Student: The target is large ribosomal subunit protein uL10 from Fusobacterium nucleatum subsp. nucleatum.

Target sequence: MATQVKKELVAELVEKIKKAQSVVFVDYQGIKVNEETLLRKQMRENGAEYLVAKNRLFKIALKESGVEDSFDEILEGSTAFAFGYNDPVAPAKAVFDLAKAKAKAKLDVFKIKGGYLTGKKVSVKEVEELAKLPSREQLLSMLLNSMLGPIRKLAYATVAIADKKEGSAE

Starting minibinder: SSDDQLPGMRILLMVLEIIIKEFKEKGDDKEVEKLEKFKKELQKELDEVEKKEKKKKKKKKKHH

Computed backbone of the complex, before any changes:
């Protein structure tokens, strides 16, 4: 019975991993029930999903999904998984905003552990940068309207400073 | 500095790959061409930043 339940859980995780455009790993300690409810609602509204699963089961699911990178150092302790199915930015932004609120309150909880995007492992810093991108819809609008300058500036750490200085240089 | 630009550039390139795949699946060849051109330009910028970091590290080692 327990073995069959574990096999079914792994199969479900494999389906989610294969469908996802992005996955964000977070230490879920410090999340309150009302915060989790809001987080799940925000994710559902943006084609994303938040769930808790055993690290060992997720490791198996990653291997069965053909993911070559090792996540062993991430998949320890209290881990929750935020899947972005329609927008790779949405799960990162939702998790980052909550993690940032906890850090601002000086609570050492609910920290991003890393992520994966297009089947590749990404660092905590890269997840934070992903969270700072415009939504998929906004990014598409900018790209289709040939607003490449602002998009290029999103890739640089000095975007705010560059906007003030480059306005005079052009 | 240059070190702060690498994560943002890498992640934007990866997101662009997702978007390009979506447009290819829709058959929007015109927009795919535009997006591929921008991706190539951003990739060149990333390569230049990475070259500067290698040269910067070599100079620091020689001064030890």
């Amino acid at each position: 019975m327990a073995t069959q339940v574990k096999k079914e859980l792994v199969a479900e995780l494999v389906e989610k991993i294969k469908k996802a455009q992005s996955v964000v790993f977070v230490d879920y300690q410090g999340i309150k029930v009302n915060e989790e409810t809001l987080l799940r609602k925000q994710m559902r509204e943006n084609g994303a999903e938040y769930l808790v699963a055993k690290n060992r089961l997720f490791k198996i699911a990653l291997k069965e999904s053909g993911v070559e990178d090792s996540f062993d150092e991430i998949l320890e302790g209290s881990t929750a998984f935020a899947f972005g199915y329609n927008d790779p930015v949405a799960p990162a932004k939702a998790v980052f905003d909550l993690a940032k609120a906890k850090a601002k309150a000086k609570l050492d909880v609910f920290k991003i552990k890393g992520g994966y995007l297009t089947g590749k492992k990404v660092s905590v810093k890269e997840v934070e940068e992903l969270a700072k991108l415009p939504s998929r819809e906004q990014l598409l609008s900018m790209l289709l309207n040939s607003m490449l300058g602002p998009i290029r500036k999103l890739a640089y750490a000095t975007v705010a400073i560059a906007d003030k200085k480059e306005g005079s240089a052009e | 500095s240059s070190d702060d630009q690498l994560p943002g550039m890498r992640i934007l390139l990866m997101v662009l790959e997702i978007i390009i795949k979506e447009f290819k699946e829709k058959g929007d060849d015109k927009e795919v061409e535009k997006l591929e051109k921008f991706k190539k330009e951003l990739q060149k910028e990333l390569d230049e930043v990475e070259k500067k970091e290698k040269k910067k590290k070599k100079k620091k080692k020689k001064h030890h």

Tutor: Every structure and outcome here is a computed prediction, with no laboratory measurement behind it.

Student: If the binder carries D4→P, G8→M and E31→K in the first trial, does binding get stronger?

Tutor: Yes, it is predicted to strengthen, and this becomes the parent, the design that further replacements build on. In the binder's first helix, G8 only grazes target E129 and A155, whereas M8 lies against both and reaches L133 and L154. P4 brushes target E126, and K31, in the second helix, keeps the contact with target L144. Added nonpolar surface at 8 plausibly helps, but no replacement is isolated.

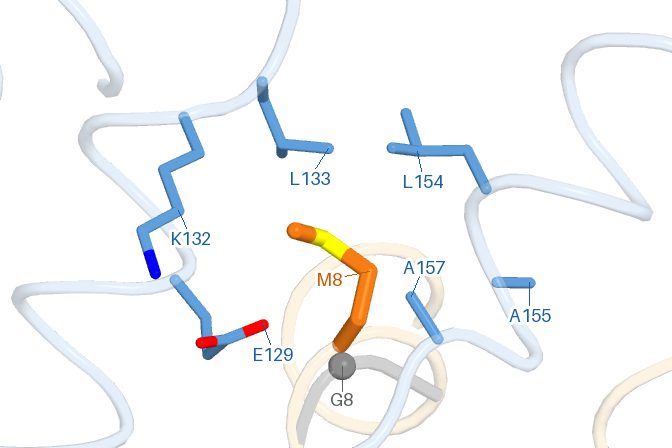
G8→M near target E129, L133, L154 and A155, with the old side chain gray, the new orange and target residues blue. Here and below, any dashes link polar atoms that lie close in one sampled model; the text follows the consensus of the predictions, so the two can differ.

Student: Does binding survive I18→E, E22→Q and F38→L intact?

Tutor: No, predicted binding weakens greatly, with no reliable placement of the binder. I18 sat against target Q21, P88, L117 and T118, a largely nonpolar spot for a charge. E22 formed a salt bridge with target R136, which glutamine cannot, and F38 covered target L143, L148, I151 and R152. Any of these could matter.

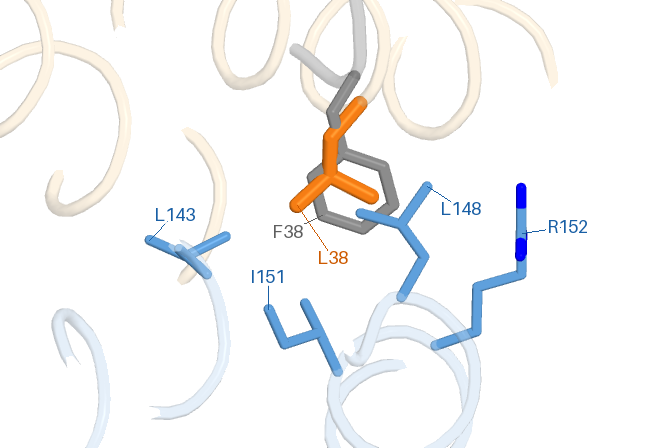
F38→L beside target L143, L148, I151 and R152.

Student: With L12→M, E17→D and E22→F, is the complex more or less stable?

Tutor: Far less stable in the prediction, and the pose is uncertain. L12 touched target L139, while E17 hardly met target T118. Phenylalanine cannot reproduce E22's hydrogen bond to target Q21 or its salt bridge, so I suspect that replacement, without proof.

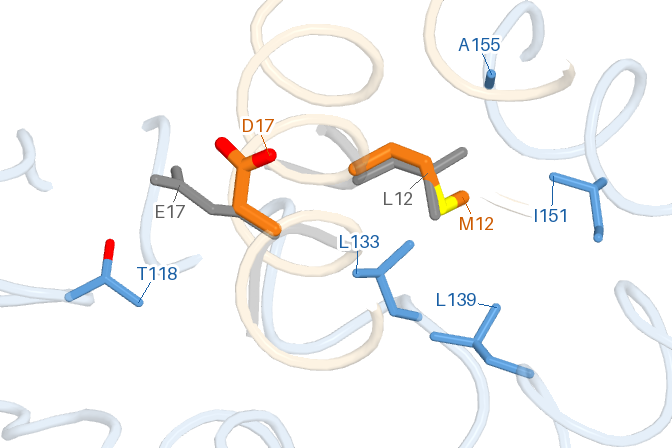
L12→M and E17→D with target T118, L133, L139, I151 and A155.

Student: Compared with the parent, does the E22→D, F38→N, L42→I version bind better?

Tutor: No, predicted binding is on a par, so the parent stays. D22 keeps both links to target Q21 and R136, suggesting that a shorter acid suffices. N38 trades some nonpolar contact for hydrogen bonds to target S146 and the L143 backbone, while I42 picks up target I151.

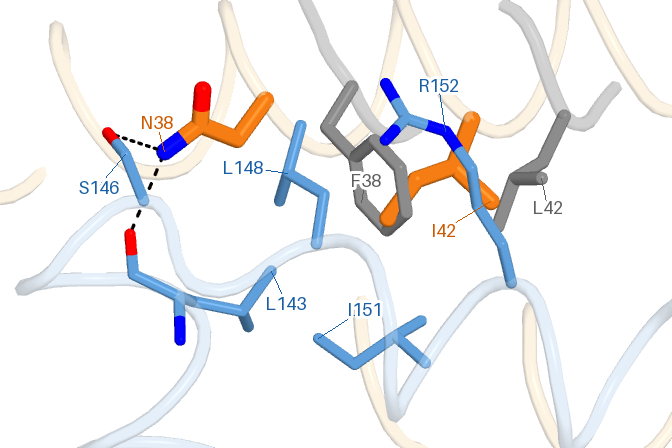
F38→N and L42→I near target L143, S146, L148 and I151.

Student: Are I11→F, L16→D and K31→Y likely to make the binder stickier?

Tutor: No, likely far less sticky, with no dependable pose. I11 nestled among target E126, L130 and L133, where a ring may crowd. D16 puts a charge where leucine met target L143, and Y31 replaces the lysine beside target L144. Their effects cannot be separated.

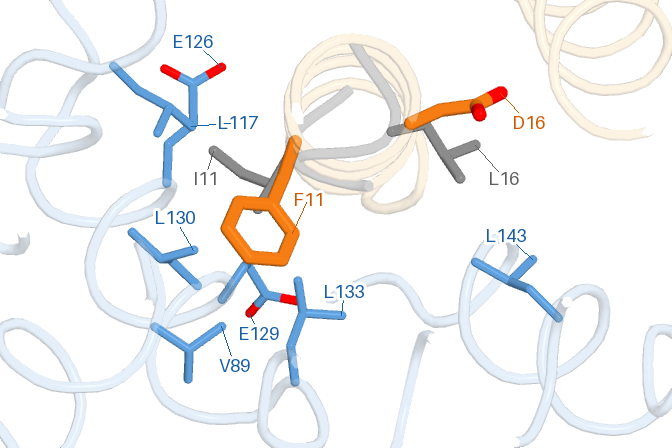
I11→F and L16→D laid onto the earlier pose, near target E126, L130, L133 and L143.

Student: I need a binder at least as good as the parent. Does V15→A clear that bar?

Tutor: No, it is predicted to fall far short, and cannot be placed with confidence. V15 rested against target P88 and L133. With nothing else changed, the likely explanation is that alanine leaves this nonpolar site underfilled.

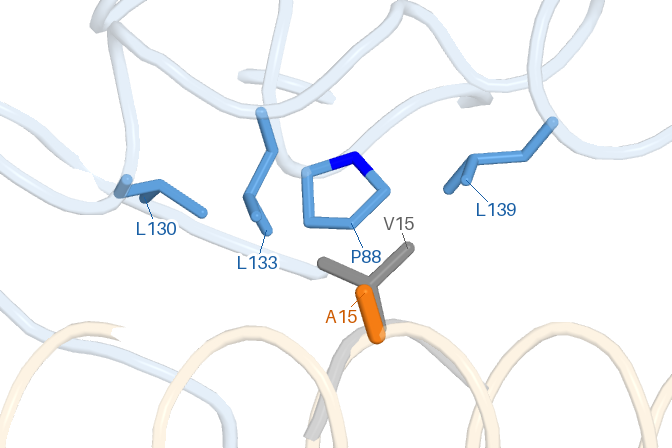
V15→A with target P88, L130, L133 and L139.

Student: If the binder carries I18→Q and F38→D, does binding get stronger?

Tutor: No, it is predicted to weaken. Q18 keeps target Q21 and T118 but loses P88 and L117. D38 loses target I151 and R152 and holds a charge against L143 and L148. Both put polar groups on greasy surface, which may explain the decline.

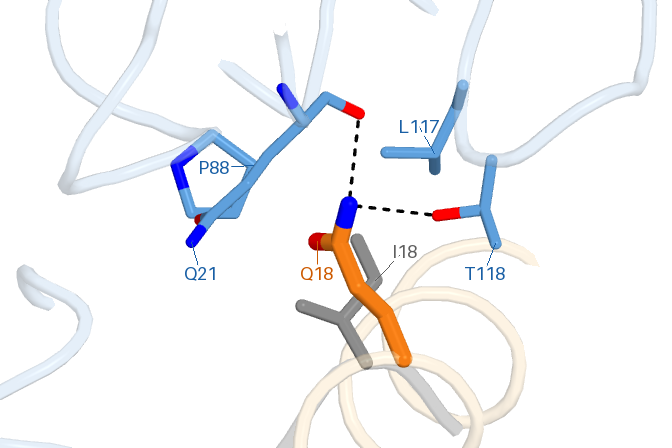
I18→Q beside target Q21, P88, L117 and T118.

Student: Does binding survive I18→V and F38→M intact?

Tutor: Yes, intact in the prediction, though the parent stays. V18 gives up target L117 but holds P88, and M38 still covers target L143 and L148. These smaller side chains remain nonpolar, which seems sufficient.

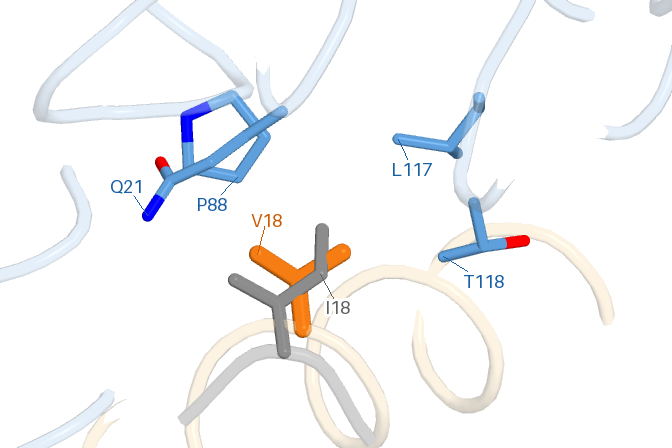
I18→V beside target Q21, P88, L117 and T118.

Student: With M9→F, R10→K and I18→L, is the complex more or less stable?

Tutor: About equally stable, as modelled, so none is kept. F9 retains target A155 and Y156 and adds V159, but M9's backbone hydrogen bond to A155 goes. K10 loses a faint contact with target E126, and L18 lets go of target L117.

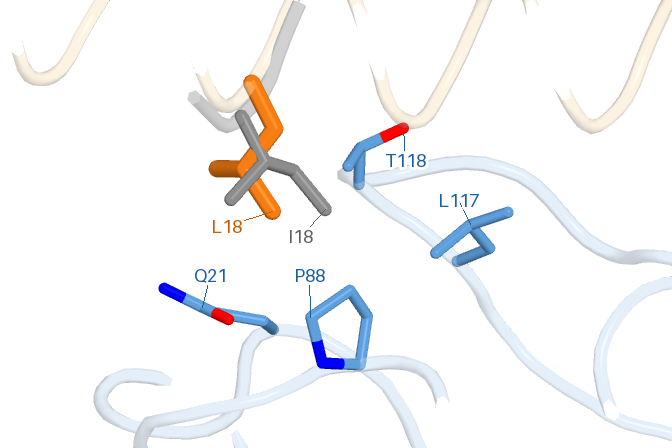
I18→L with target Q21, P88, L117 and T118.

Student: Does the L6→K, R10→I, E22→L version improve on the parent?

Tutor: No, predicted binding declines sharply, and no trustworthy pose emerges. L6 leaned on target Y156, and R10 only skimmed target E126. L22 cannot pair with target R136. Each variant so far lacking the acid at 22 fares badly, though always alongside other replacements.

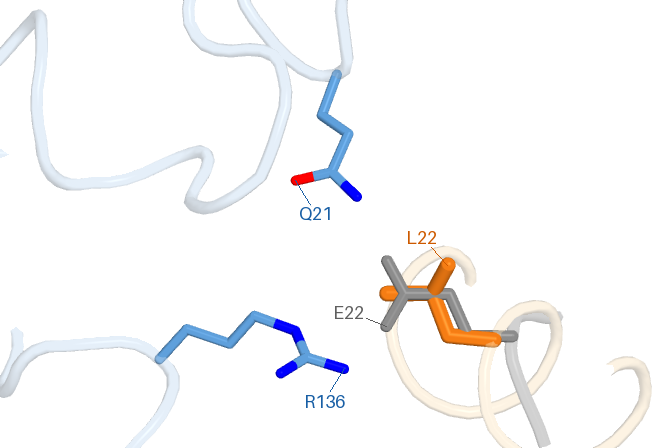
E22→L laid onto the earlier pose, near target Q21 and R136.

Student: Are I11→L and K31→L likely to make the binder stickier?

Tutor: No, likely less sticky. L11 touches target E126 and E129 but loses I11's nonpolar partners, target L130 and L133, so side-chain shape may matter here. L31 also fails to keep a steady hold on target L144.

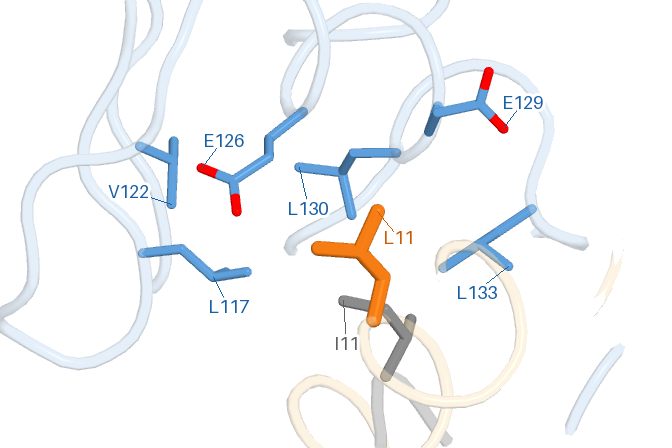
I11→L with target E126, E129, L130 and L133.

Student: Does I19→F at least match the parent?

Tutor: Yes, it surpasses it in predicted binding and becomes the parent. I19, in the first helix, scarcely reached target L139 and L140. F19 settles against both, along with P88, R136 and L143. The larger ring apparently fills a mostly hydrophobic space that isoleucine left open.

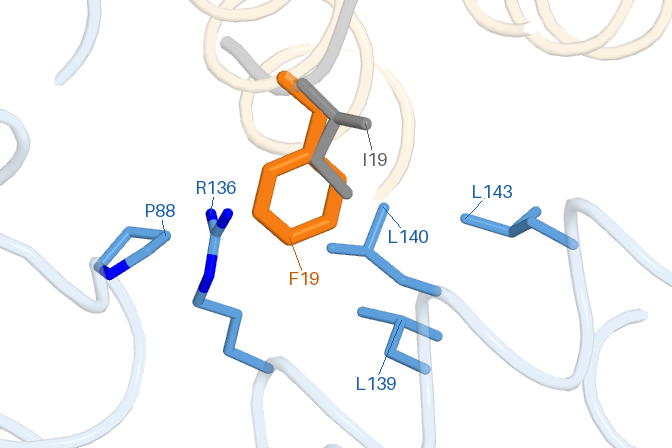
I19→F among target P88, R136, L139, L140 and L143.

Student: If this parent carries I18→L, does binding get stronger?

Tutor: No, predicted binding stays about the same, and I18 remains. Leucine again keeps target Q21, P88 and T118 while losing L117, so that contact looks dispensable.

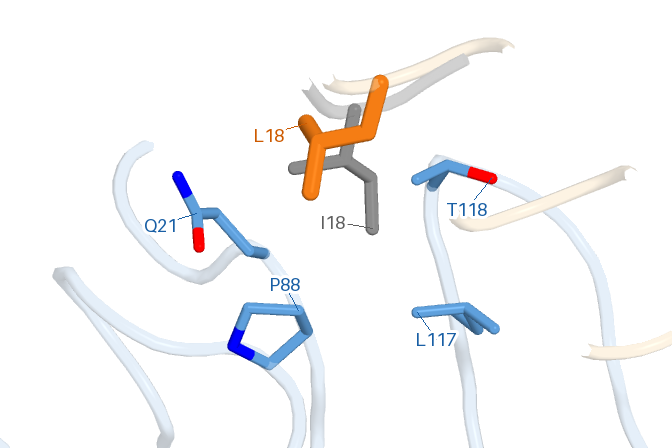
I18→L next to target Q21, P88, L117 and T118.

Student: Does binding survive E17→N, F23→P and E41→Y intact?

Tutor: No, it weakens in the prediction, and the binder shifts. N17 loses a slight contact with target T118. P23 gives up target L140 and may distort the first helix. Y41 exchanges a salt bridge with target R152 for contact with I151. Binder F19 also slips off target L143.

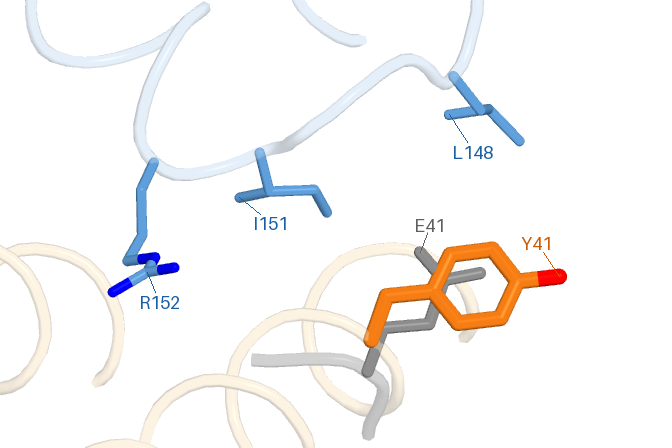
E41→Y near target L148, I151 and R152.

Student: With M14→Q, is the complex more or less stable?

Tutor: About equally stable by prediction, so M14 stays. Glutamine still lies along target L117 and K120. It loses target V122, but binder I11 takes up that contact, perhaps compensating.

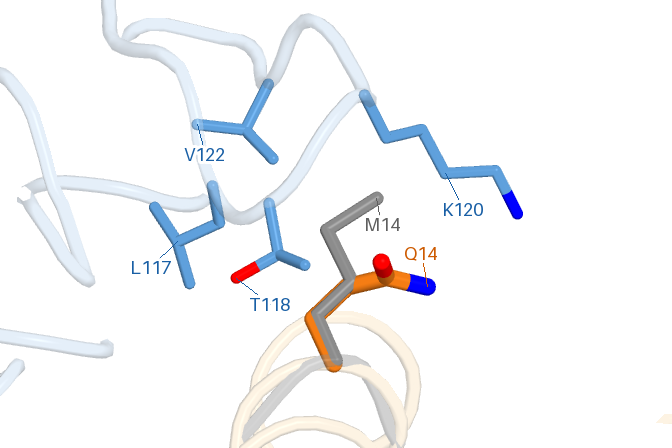
M14→Q with target L117, T118, K120 and V122.

Student: Does the L35→R, F38→D version improve on the parent?

Tutor: No, predicted binding declines steeply. R35 hydrogen-bonds to the backbone of target L143 but loses L144. D38 hardly reaches target L143 and L148 and loses I151. Two charges on this leucine-rich patch probably give up water without enough in return.

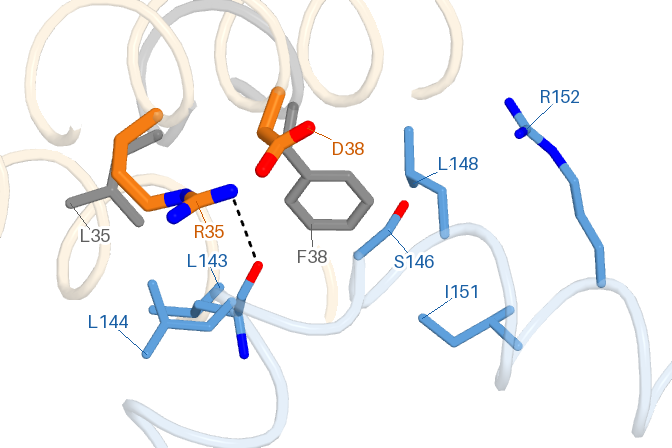
L35→R and F38→D facing target L143, L144, L148 and I151.

Student: Are Q5→M and M14→I likely to make the binder stickier?

Tutor: Yes, likely stickier, and this becomes the parent. Q5 merely brushed target T158, while M5 lies against L148, R152 and Y156. Binder D3 and P4 now engage Y156 too. I14 keeps target L117 and K120 but loses V122. The contacts point toward M5, although neither replacement is tested alone.

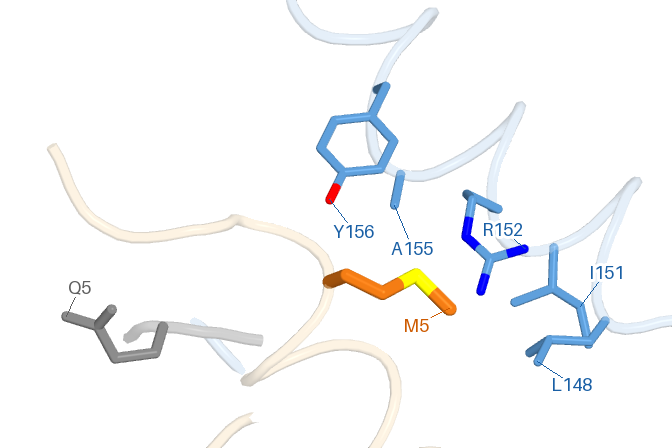
Q5→M near target L148, R152 and Y156, with the old binder laid onto the new pose.

Student: Does the P7→A, F38→A variant at least match the parent?

Tutor: Yes, it matches it in predicted binding, but is not carried forward. A7 only grazes target K125, E126 and E129, where proline sat firmly, and A38 loses most of the ring's contact. The contacts don't explain why this costs so little. It does suggest that trouble with D38 reflects charge or accompanying replacements more than lost bulk.

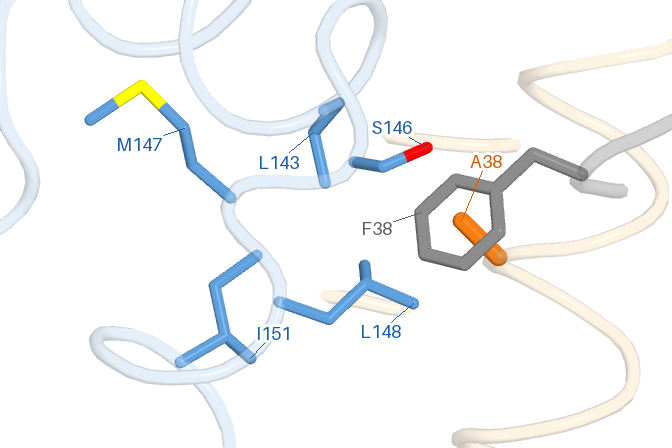
F38→A with target L143, S146, L148 and I151.

Student: If the binder carries E17→D, does binding get stronger?

Tutor: No, predicted binding stays about the same, and E17 remains. In this parent it forms a salt bridge with target K120, which the shorter aspartate hardly reaches. That bridge appears to contribute little.

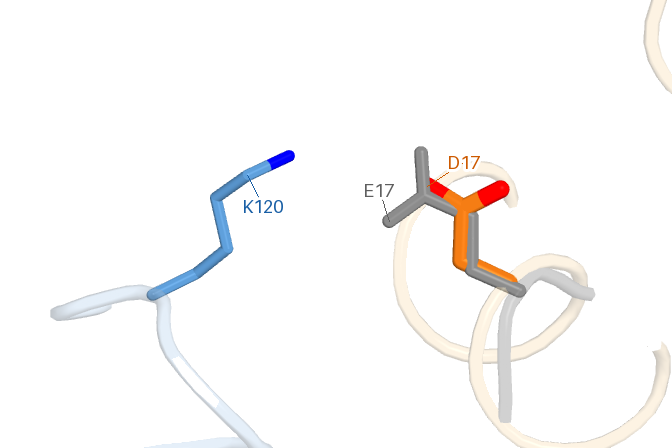
E17→D beside target K120.

Student: Which design is best overall, and what does this target want?

Tutor: The best carries D4→P, Q5→M, G8→M, M14→I, I19→F and E31→K. It has a confidently modelled interface and is predicted to bind far better than the start.

Final sequence: SSDPMLPMMRILLIVLEIFIKEFKEKGDDKKVEKLEKFKKELQKELDEVEKKEKKKKKKKKKHH

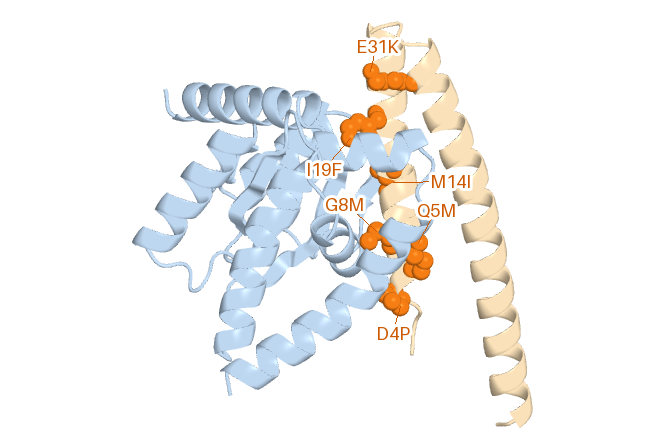
The final complex, target pale blue and binder pale orange, with side chains that differ from the start as orange spheres.

The predictions favor a nonpolar face along the binder's first helix. The clearest evidence supports phenylalanine at 19, against target L139, L140 and L143, and valine over alanine at 15, although V15 is not among the final model's contacts. With less certainty, they favor methionines at 5 and 8, near target Y156 and L133 respectively, isoleucine at 11, and an acid at 22 facing target R136.

Binder position 18 accepts isoleucine, leucine or valine, while 14 and 17 allow some variation. On the second helix, L35 and F38 cover target L143, L144 and L148, though 38 tolerates smaller neutral residues. The predictions discourage charges at 16, 18, 35 and 38, a polar residue at 18, and proline at 23, all on the evidence of combined replacements.